# Nanobody mutations at the interface with a cystatin domain-containing protein

The target is a cystatin domain-containing protein from Amniota.

Target sequence: RLAGGEACSSPSPALQTRGTAGEAQRIEQKENKVYTVFTAVEYKTQVVAGTNYFIKVDVGQGEHLHLRVFQPLPHKNEAPSLTAYQTGKTANDPLNYF

Starting nanobody, numbered sequentially along the chain: QVQLVESGGGLVQAGGSLRLSCAASGYTFGDFNFGWYRQAPGKERELVAGINDGGDSTYYADSVKGRFTISRDNAKNTVYLQMNSLKPEDTAVYYCAADNVRRIGVYYWGQGTQVTVSS

The two are predicted to dock like this:
Amino acid sequence: RLAGGEACSSPSPALQTRGTAGEAQRIEQKENKVYTVFTAVEYKTQVVAGTNYFIKVDVGQGEHLHLRVFQPLPHKNEAPSLTAYQTGKTANDPLNYF
Amino acid sequence: QVQLVESGGGLVQAGGSLRLSCAASGYTFGDFNFGWYRQAPGKERELVAGINDGGDSTYYADSVKGRFTISRDNAKNTVYLQMNSLKPEDTAVYYCAADNVRRIGVYYWGQGTQVTVSS
Repeated sequence: RLAGGEACSSPSPALQTRGTAGEAQRIEQKENKVYTVFTAVEYKTQVVAGTNYFIKVDVGQGEHLHLRVFQPLPHKNEAPSLTAYQTGKTANDPLNYF
Repeated sequence: QVQLVESGGGLVQAGGSLRLSCAASGYTFGDFNFGWYRQAPGKERELVAGINDGGDSTYYADSVKGRFTISRDNAKNTVYLQMNSLKPEDTAVYYCAADNVRRIGVYYWGQGTQVTVSS
């Protein structure tokens, strides 16, 4: 099941709450790119010892990224972190666990 | 505003079963992942079982695999932990926790329910 984040459903506010500049900046540095559009449009979650969030992000021009953000268990009181990402995706590429 | 109320705890003999319930109120239930945690005296709180908002991803600690089952009933806004083949080592306060998938890092906790397993 796809979690919310489509046009009829709100995009994941987690990226907006954390500020999209932080995740975008990390990826911009690694990819040597600038993203003027960075809009979360879909997400799914995977329960581990903590939570992996998989987030589809529209970066404009039909290009999308898939991000993996790990949230540690709440009693650890540790911040979420970007642990992986995939580039070269389109809107039609399904968001999968990775 | 979000409230989680655990129930179903109690005293049970070893080998017995209990079903814990976590009733959630004050928001749209489908936007949350849930977890059951437990804490025995003198021990750290540990995640026992978790279930994502879609119900398609579950997690179990090794110590409870095959004995405990987490499930959710969105019509009743309730998460369950079915605990079978209980052992004295399972004695702890059990807590329900909710994670808002739209706000990473925002968690809500219940007050806990005591489970005591006697020999």

All structures and binding outcomes here are computed predictions, and none has been tested by experiment.

## CDR1 and CDR3 beside target Y43

Step 1. Were the binder to take on D31R, R102L and V106T, the predicted result would be an improvement in binding. In CDR3, R102 makes a backbone hydrogen bond with target A14, whereas L102 bonds through its backbone to target S12 and lies against target Y43, replacing binder V101 there. Binder I104 also reaches target L15. In CDR1, R31 grazes Y43, where D31 had no lasting contact, and position 106 stays clear of the target. Leucine plausibly suits the aromatic ring, but no mutation can be credited alone. All three are carried forward.

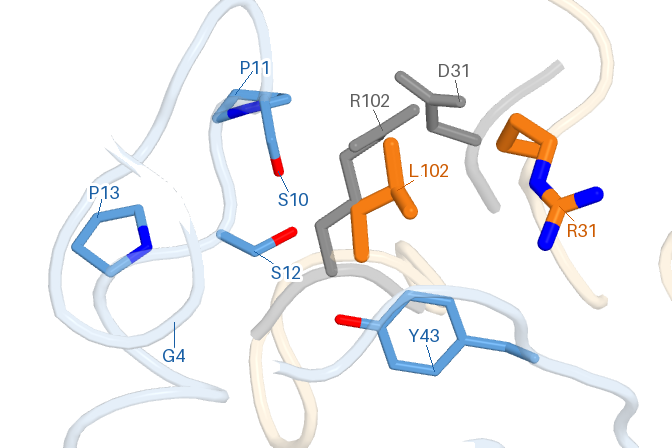
R102L and D31R near target S12 and Y43, with old side chains in gray, new ones in orange and target residues in blue. Only one of the repeated predictions is pictured each time, with dashes for its possible hydrogen bonds; the description keeps to bonds found in a majority of the models.

## CDR1 and CDR2 along the T45 strand

Step 2. Relative to the best design so far, N33R makes the predicted interaction much weaker. N33 in CDR1 hydrogen-bonds to target T45, and with arginine the complex cannot be modelled reliably. A long, charged side chain probably fits poorly where a short amide meets the threonine.

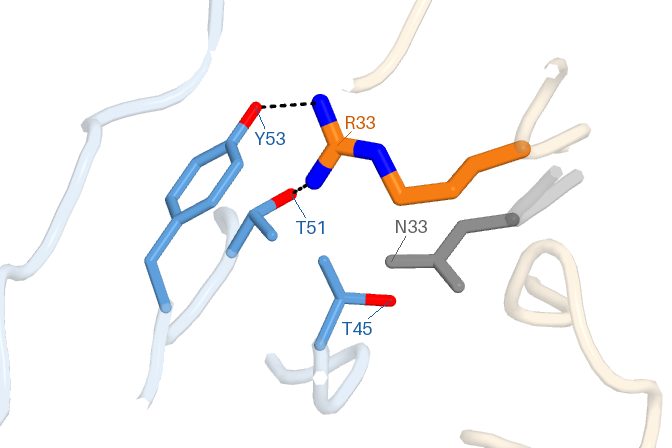
N33R with target T45, T51 and Y53.

Step 3. The thing to know about N52Y is that it greatly weakens the modelled interaction. N52 in CDR2 hydrogen-bonds to the backbone of target T45. The variant has no dependable placement, but a bulky ring is unlikely to reproduce that close polar contact.

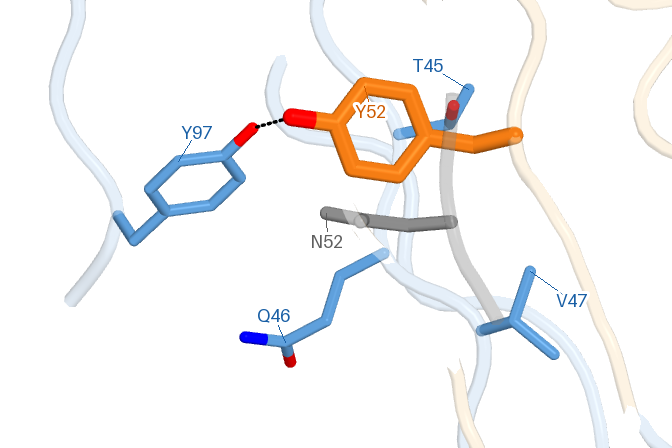
N52Y with target T45, Q46 and V47.

Step 4. Against the best design so far, D56S seems to disfavor complex formation in the prediction. D56 in CDR2 hydrogen-bonds to target Y97, and the serine variant's position is uncertain. Serine is shorter and neutral, so reach or charge may be what is missing.

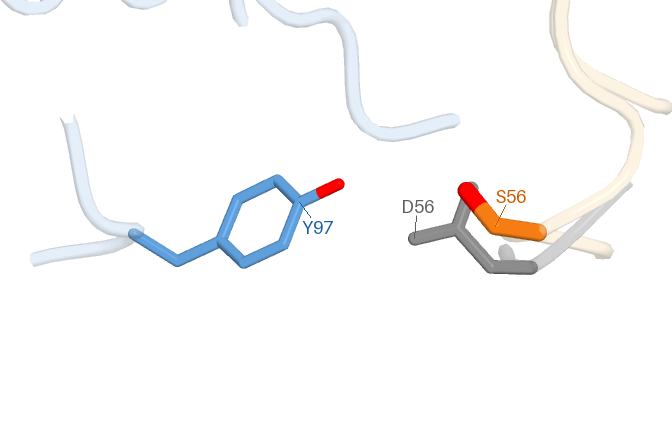
D56S with target Y97.

Step 5. Swapping in Y59F and Y107F is expected to leave the nanobody about as good a binder. In CDR2, F59 covers target V47, V48 and A49 just as tyrosine does. In CDR3, F107 keeps the contact with target P74 and adds Q71, while small contacts shift elsewhere. The rings appear to matter more than their hydroxyls, and both tyrosines stay.

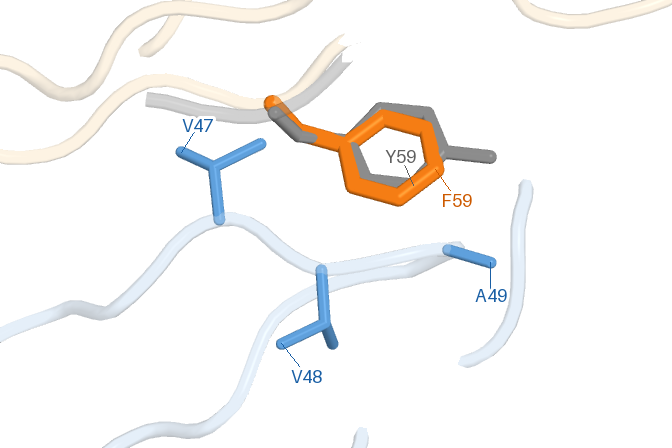
Y59F with target V47, V48 and A49.

Step 6. Were the binder to take on N33Y and N52S, the predicted result would be a large loss of binding. Both asparagines hydrogen-bond to target T45, and without them no trustworthy arrangement emerges. Either mutation, or both, could be responsible.

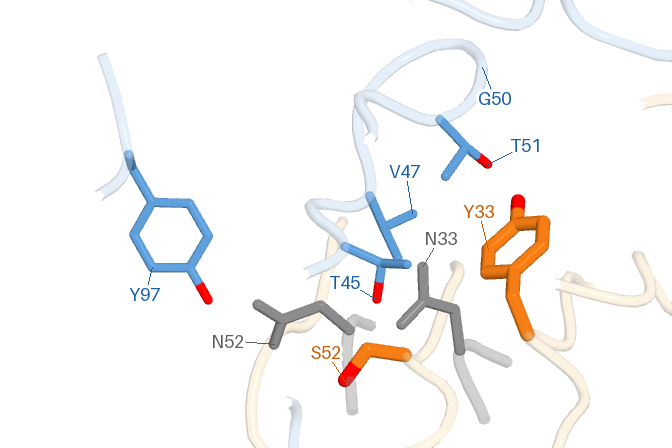
N33Y and N52S with target T45, V47 and T51.

Step 7. Relative to the best design so far, R31N, S57D and T58V make the computed interaction far weaker. Binder R31 and T58 only brush target Y43 and V47, respectively, while S57 hydrogen-bonds to the V47 backbone. The variant's contacts cannot be read with confidence. Losing the serine hydroxyl is a plausible cause, though it is not tested alone.

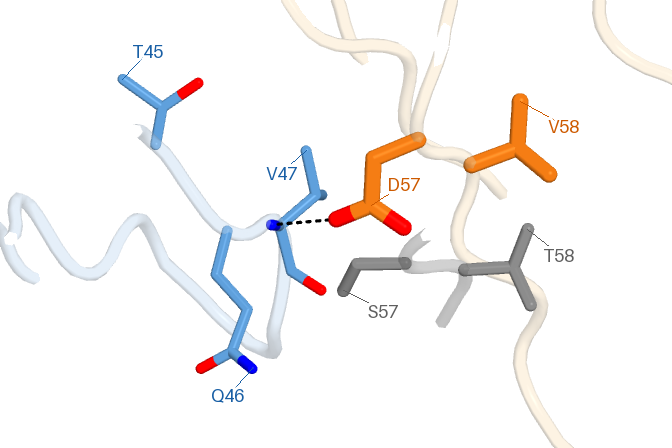
S57D and T58V with target T45, Q46 and V47.

Step 8. R31K leaves the predicted interaction essentially alone. Lysine skims target Y43 as arginine does, and binder V101 regains Y43 while I104 loses target L15. Either long, basic side chain seems acceptable at this peripheral site, and R31 is retained.

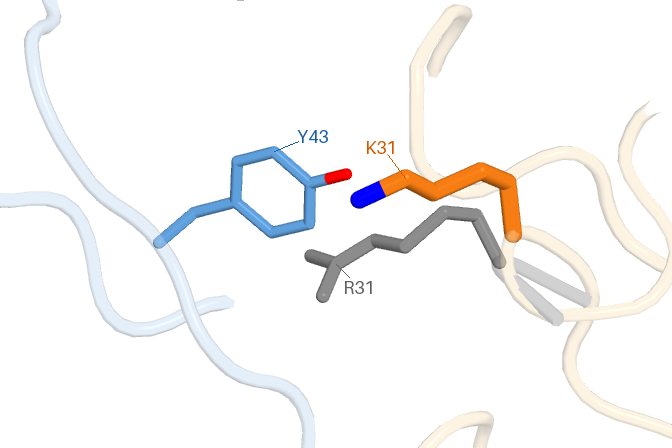
R31K with target Y43.

Step 9. Compared with the best design so far, N52T, D56V and S57Y seem to strongly disfavor the modelled complex. They replace the CDR2 side chains that hydrogen-bond to target Y97 and the backbone of T45 and V47, and the binder's placement becomes unreliable. The loop probably depends on this polar set, though each mutation's share is unknown.

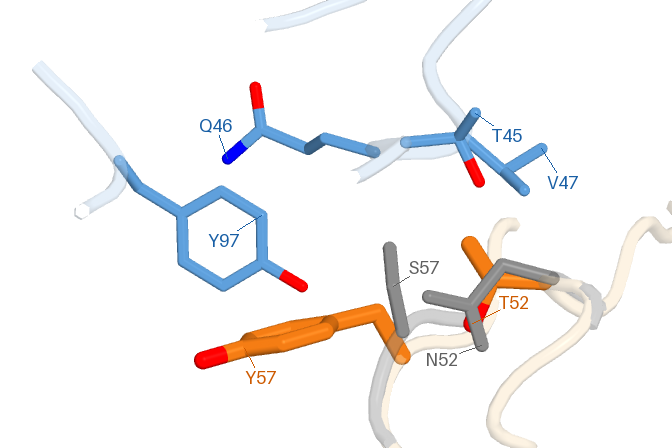
S57Y and N52T, laid onto the earlier design's pose, with target T45, V47 and Y97.

## The loops facing target Y43, T45 and Y53

Step 10. Swapping in N100Y and R103G should leave predicted binding about the same. In CDR3, Y100 is as marginal against target Y53 as asparagine is, and G103 trades arginine's faint contact with target S12, P13 and A14 for one with Q16. Hydrogen bonds appear from binder D53 to target T45 and from binder D99 to target T51, without evident benefit. Both mutated positions look tolerant, and neither change is kept.

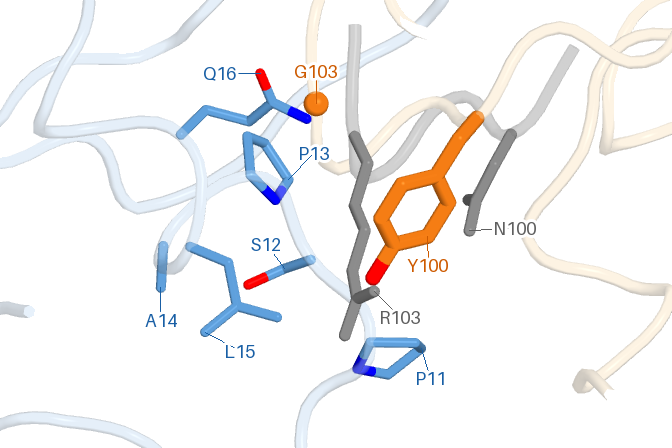
R103G and N100Y with target S12, P13, A14 and Q16.

Step 11. With R31E and N52V, the predicted result is a severe loss of binding. Glutamate reverses the binder's charge beside target Y43, and valine has no polar group to bond with the T45 backbone. No credible binding mode is found. The outcome matches the other N52 replacements, although R31E may contribute.

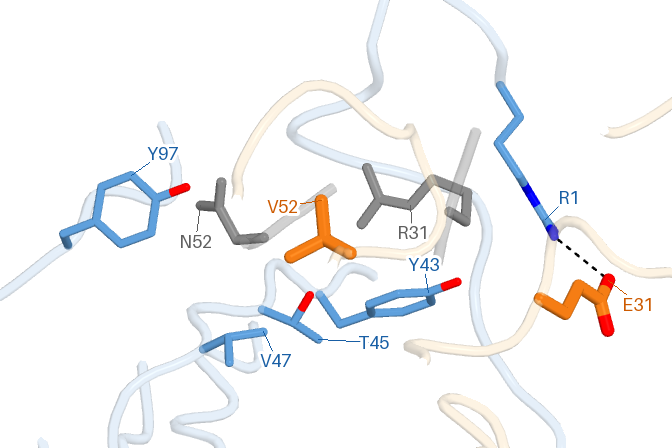
N52V and R31E with target Y43 and T45.

Step 12. Relative to the best design so far, D99E makes the predicted interaction much stronger. D99 in CDR3 hydrogen-bonds to target Y53, whereas E99 bonds to both T51 and Y53 and nestles against them. The extra methylene probably lets the carboxylate reach both hydroxyls while adding contact surface. Binder V101 also meets target Y53 and the G105 backbone bonds to target Q71, although I104 leaves L15. E99 is carried forward.

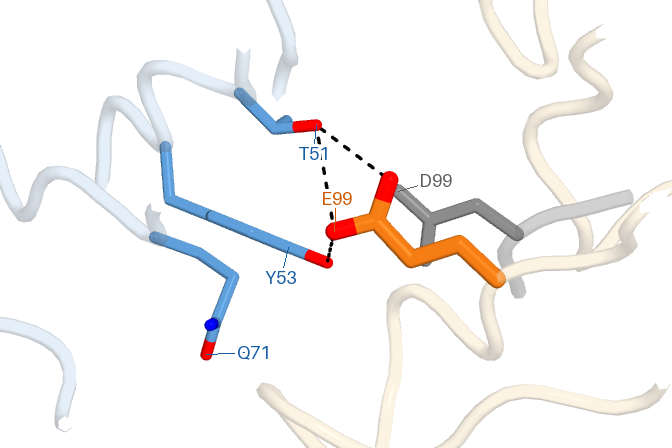
D99E with target T51, Y53 and Q71.

Step 13. T58H together with I104V weakens the computed interaction. Binder position 58 remains at the fringe of target V47. In CDR3, I104 rests on target A14, Y53, Q71 and P80, but valine reaches only Y53 and Q71, and binder V101 loses Y53. The smaller side chain likely underfills this site, though an effect of H58 cannot be excluded.

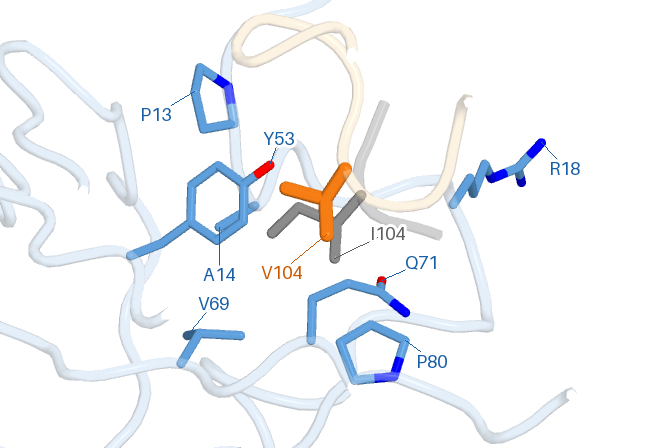
I104V with target A14, Y53, Q71 and P80.

Step 14. Against the best design so far, N33E and D53S seem to disfavor the predicted complex heavily. Binder N33 hydrogen-bonds to target T45, which binder D53 only just meets, and the variant cannot be positioned with any certainty. As with arginine and tyrosine, a larger residue at 33 may fit poorly, but D53S could share the blame.

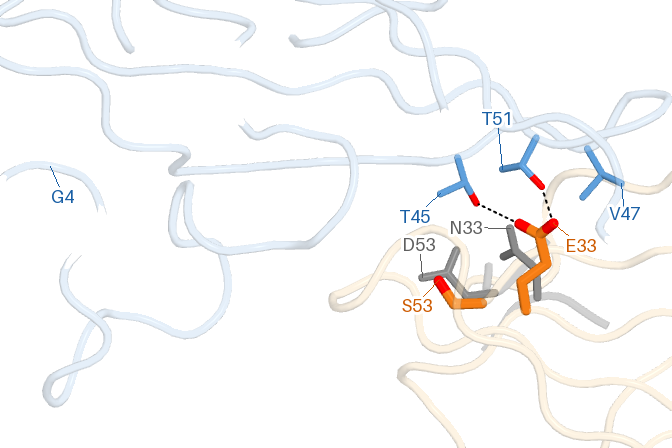
N33E and D53S with target T45, V47 and T51.

## The surfaces around target V47 and P80

Step 15. Swapping in T28P and G50L is predicted to leave the nanobody a stronger binder. Position 28 in CDR1 makes no sustained contact either way. In CDR2, G50 hardly reaches target V47, while leucine sits against it, plausibly filling a hydrophobic gap. New hydrogen bonds link binder R31 to target Y43 and binder N52 to T45, and binder D53 forms a salt bridge with target R1. Proline might also help by stiffening CDR1, so the credit cannot be divided. Both are carried forward.

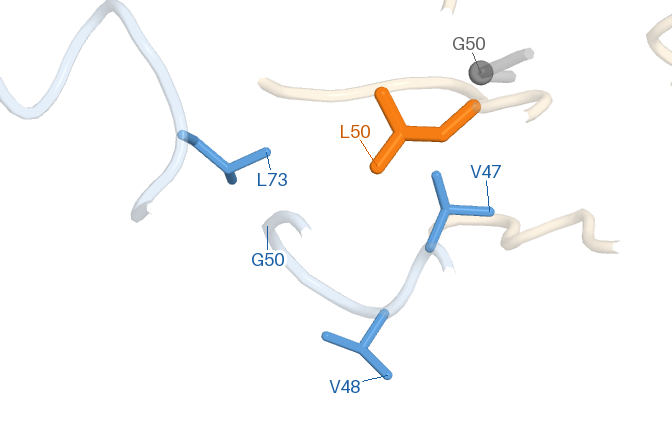
G50L with target V47, V48 and L73.

Step 16. Were the binder to take on I104P, the predicted result would be a loss of binding. Proline keeps target Y53 and gains L15 and R18, including a backbone hydrogen bond to R18, but gives up Q71 and P80. Binder R31 also loses its bond to target Y43, and E99 its packing on T51. As with valine, losing the reach to P80 may be costly, so I104 stays.

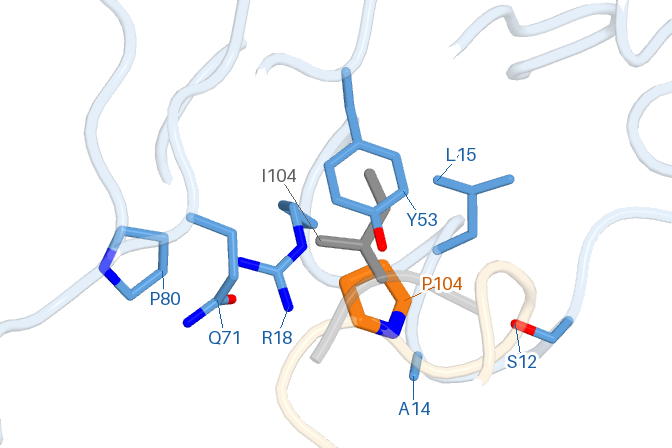
I104P with target L15, R18, Y53, Q71 and P80.

## The interface as a whole

The best design comes from step 15 and carries T28P, D31R, G50L, D99E, R102L and V106T. It is modelled with confidence and predicted to bind far better than the starting nanobody.

Final sequence: QVQLVESGGGLVQAGGSLRLSCAASGYPFGRFNFGWYRQAPGKERELVALINDGGDSTYYADSVKGRFTISRDNAKNTVYLQMNSLKPEDTAVYYCAAENVLRIGTYYWGQGTQVTVSS

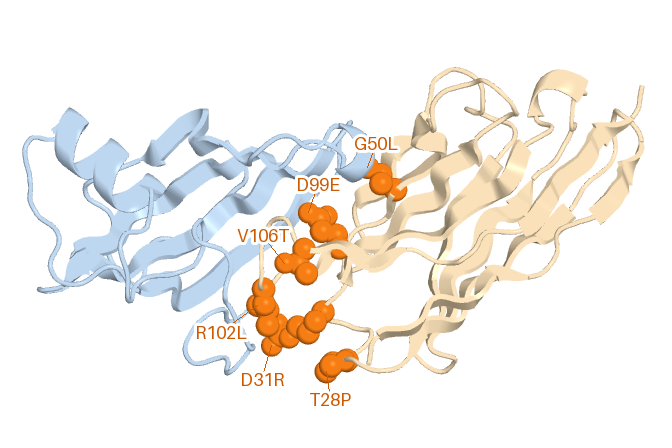
The final complex, with the target in pale blue, the binder in pale orange and side chains that differ from the start as orange spheres.

The predictions favor glutamate at binder position 99, bridging target T51 and Y53, which is the one gain traced to a single mutation. Along target T45 to V47 they favor small polar residues, with N52 and S57 bonding to the backbone. N33 is also worth keeping, although its bond to T45 is not seen in the final model. Acidic D53 and D56 pair with target R1 in that model, and a long, basic residue suits position 31 beside Y43.

The favored packing comes from L50 and an aromatic residue at 59 around target V47, V101 and L102 on Y43, and isoleucine at 104 spanning Y53, Q71 and P80. An aromatic residue at 107 and the unvaried framework residues Y37, L47 and W109 cover target L73 to H75. Binder positions 100 and 103 appear permissive. The predictions argue against larger residues at 33, any of the tested replacements for N52, serine at 56, and shorter side chains at 104.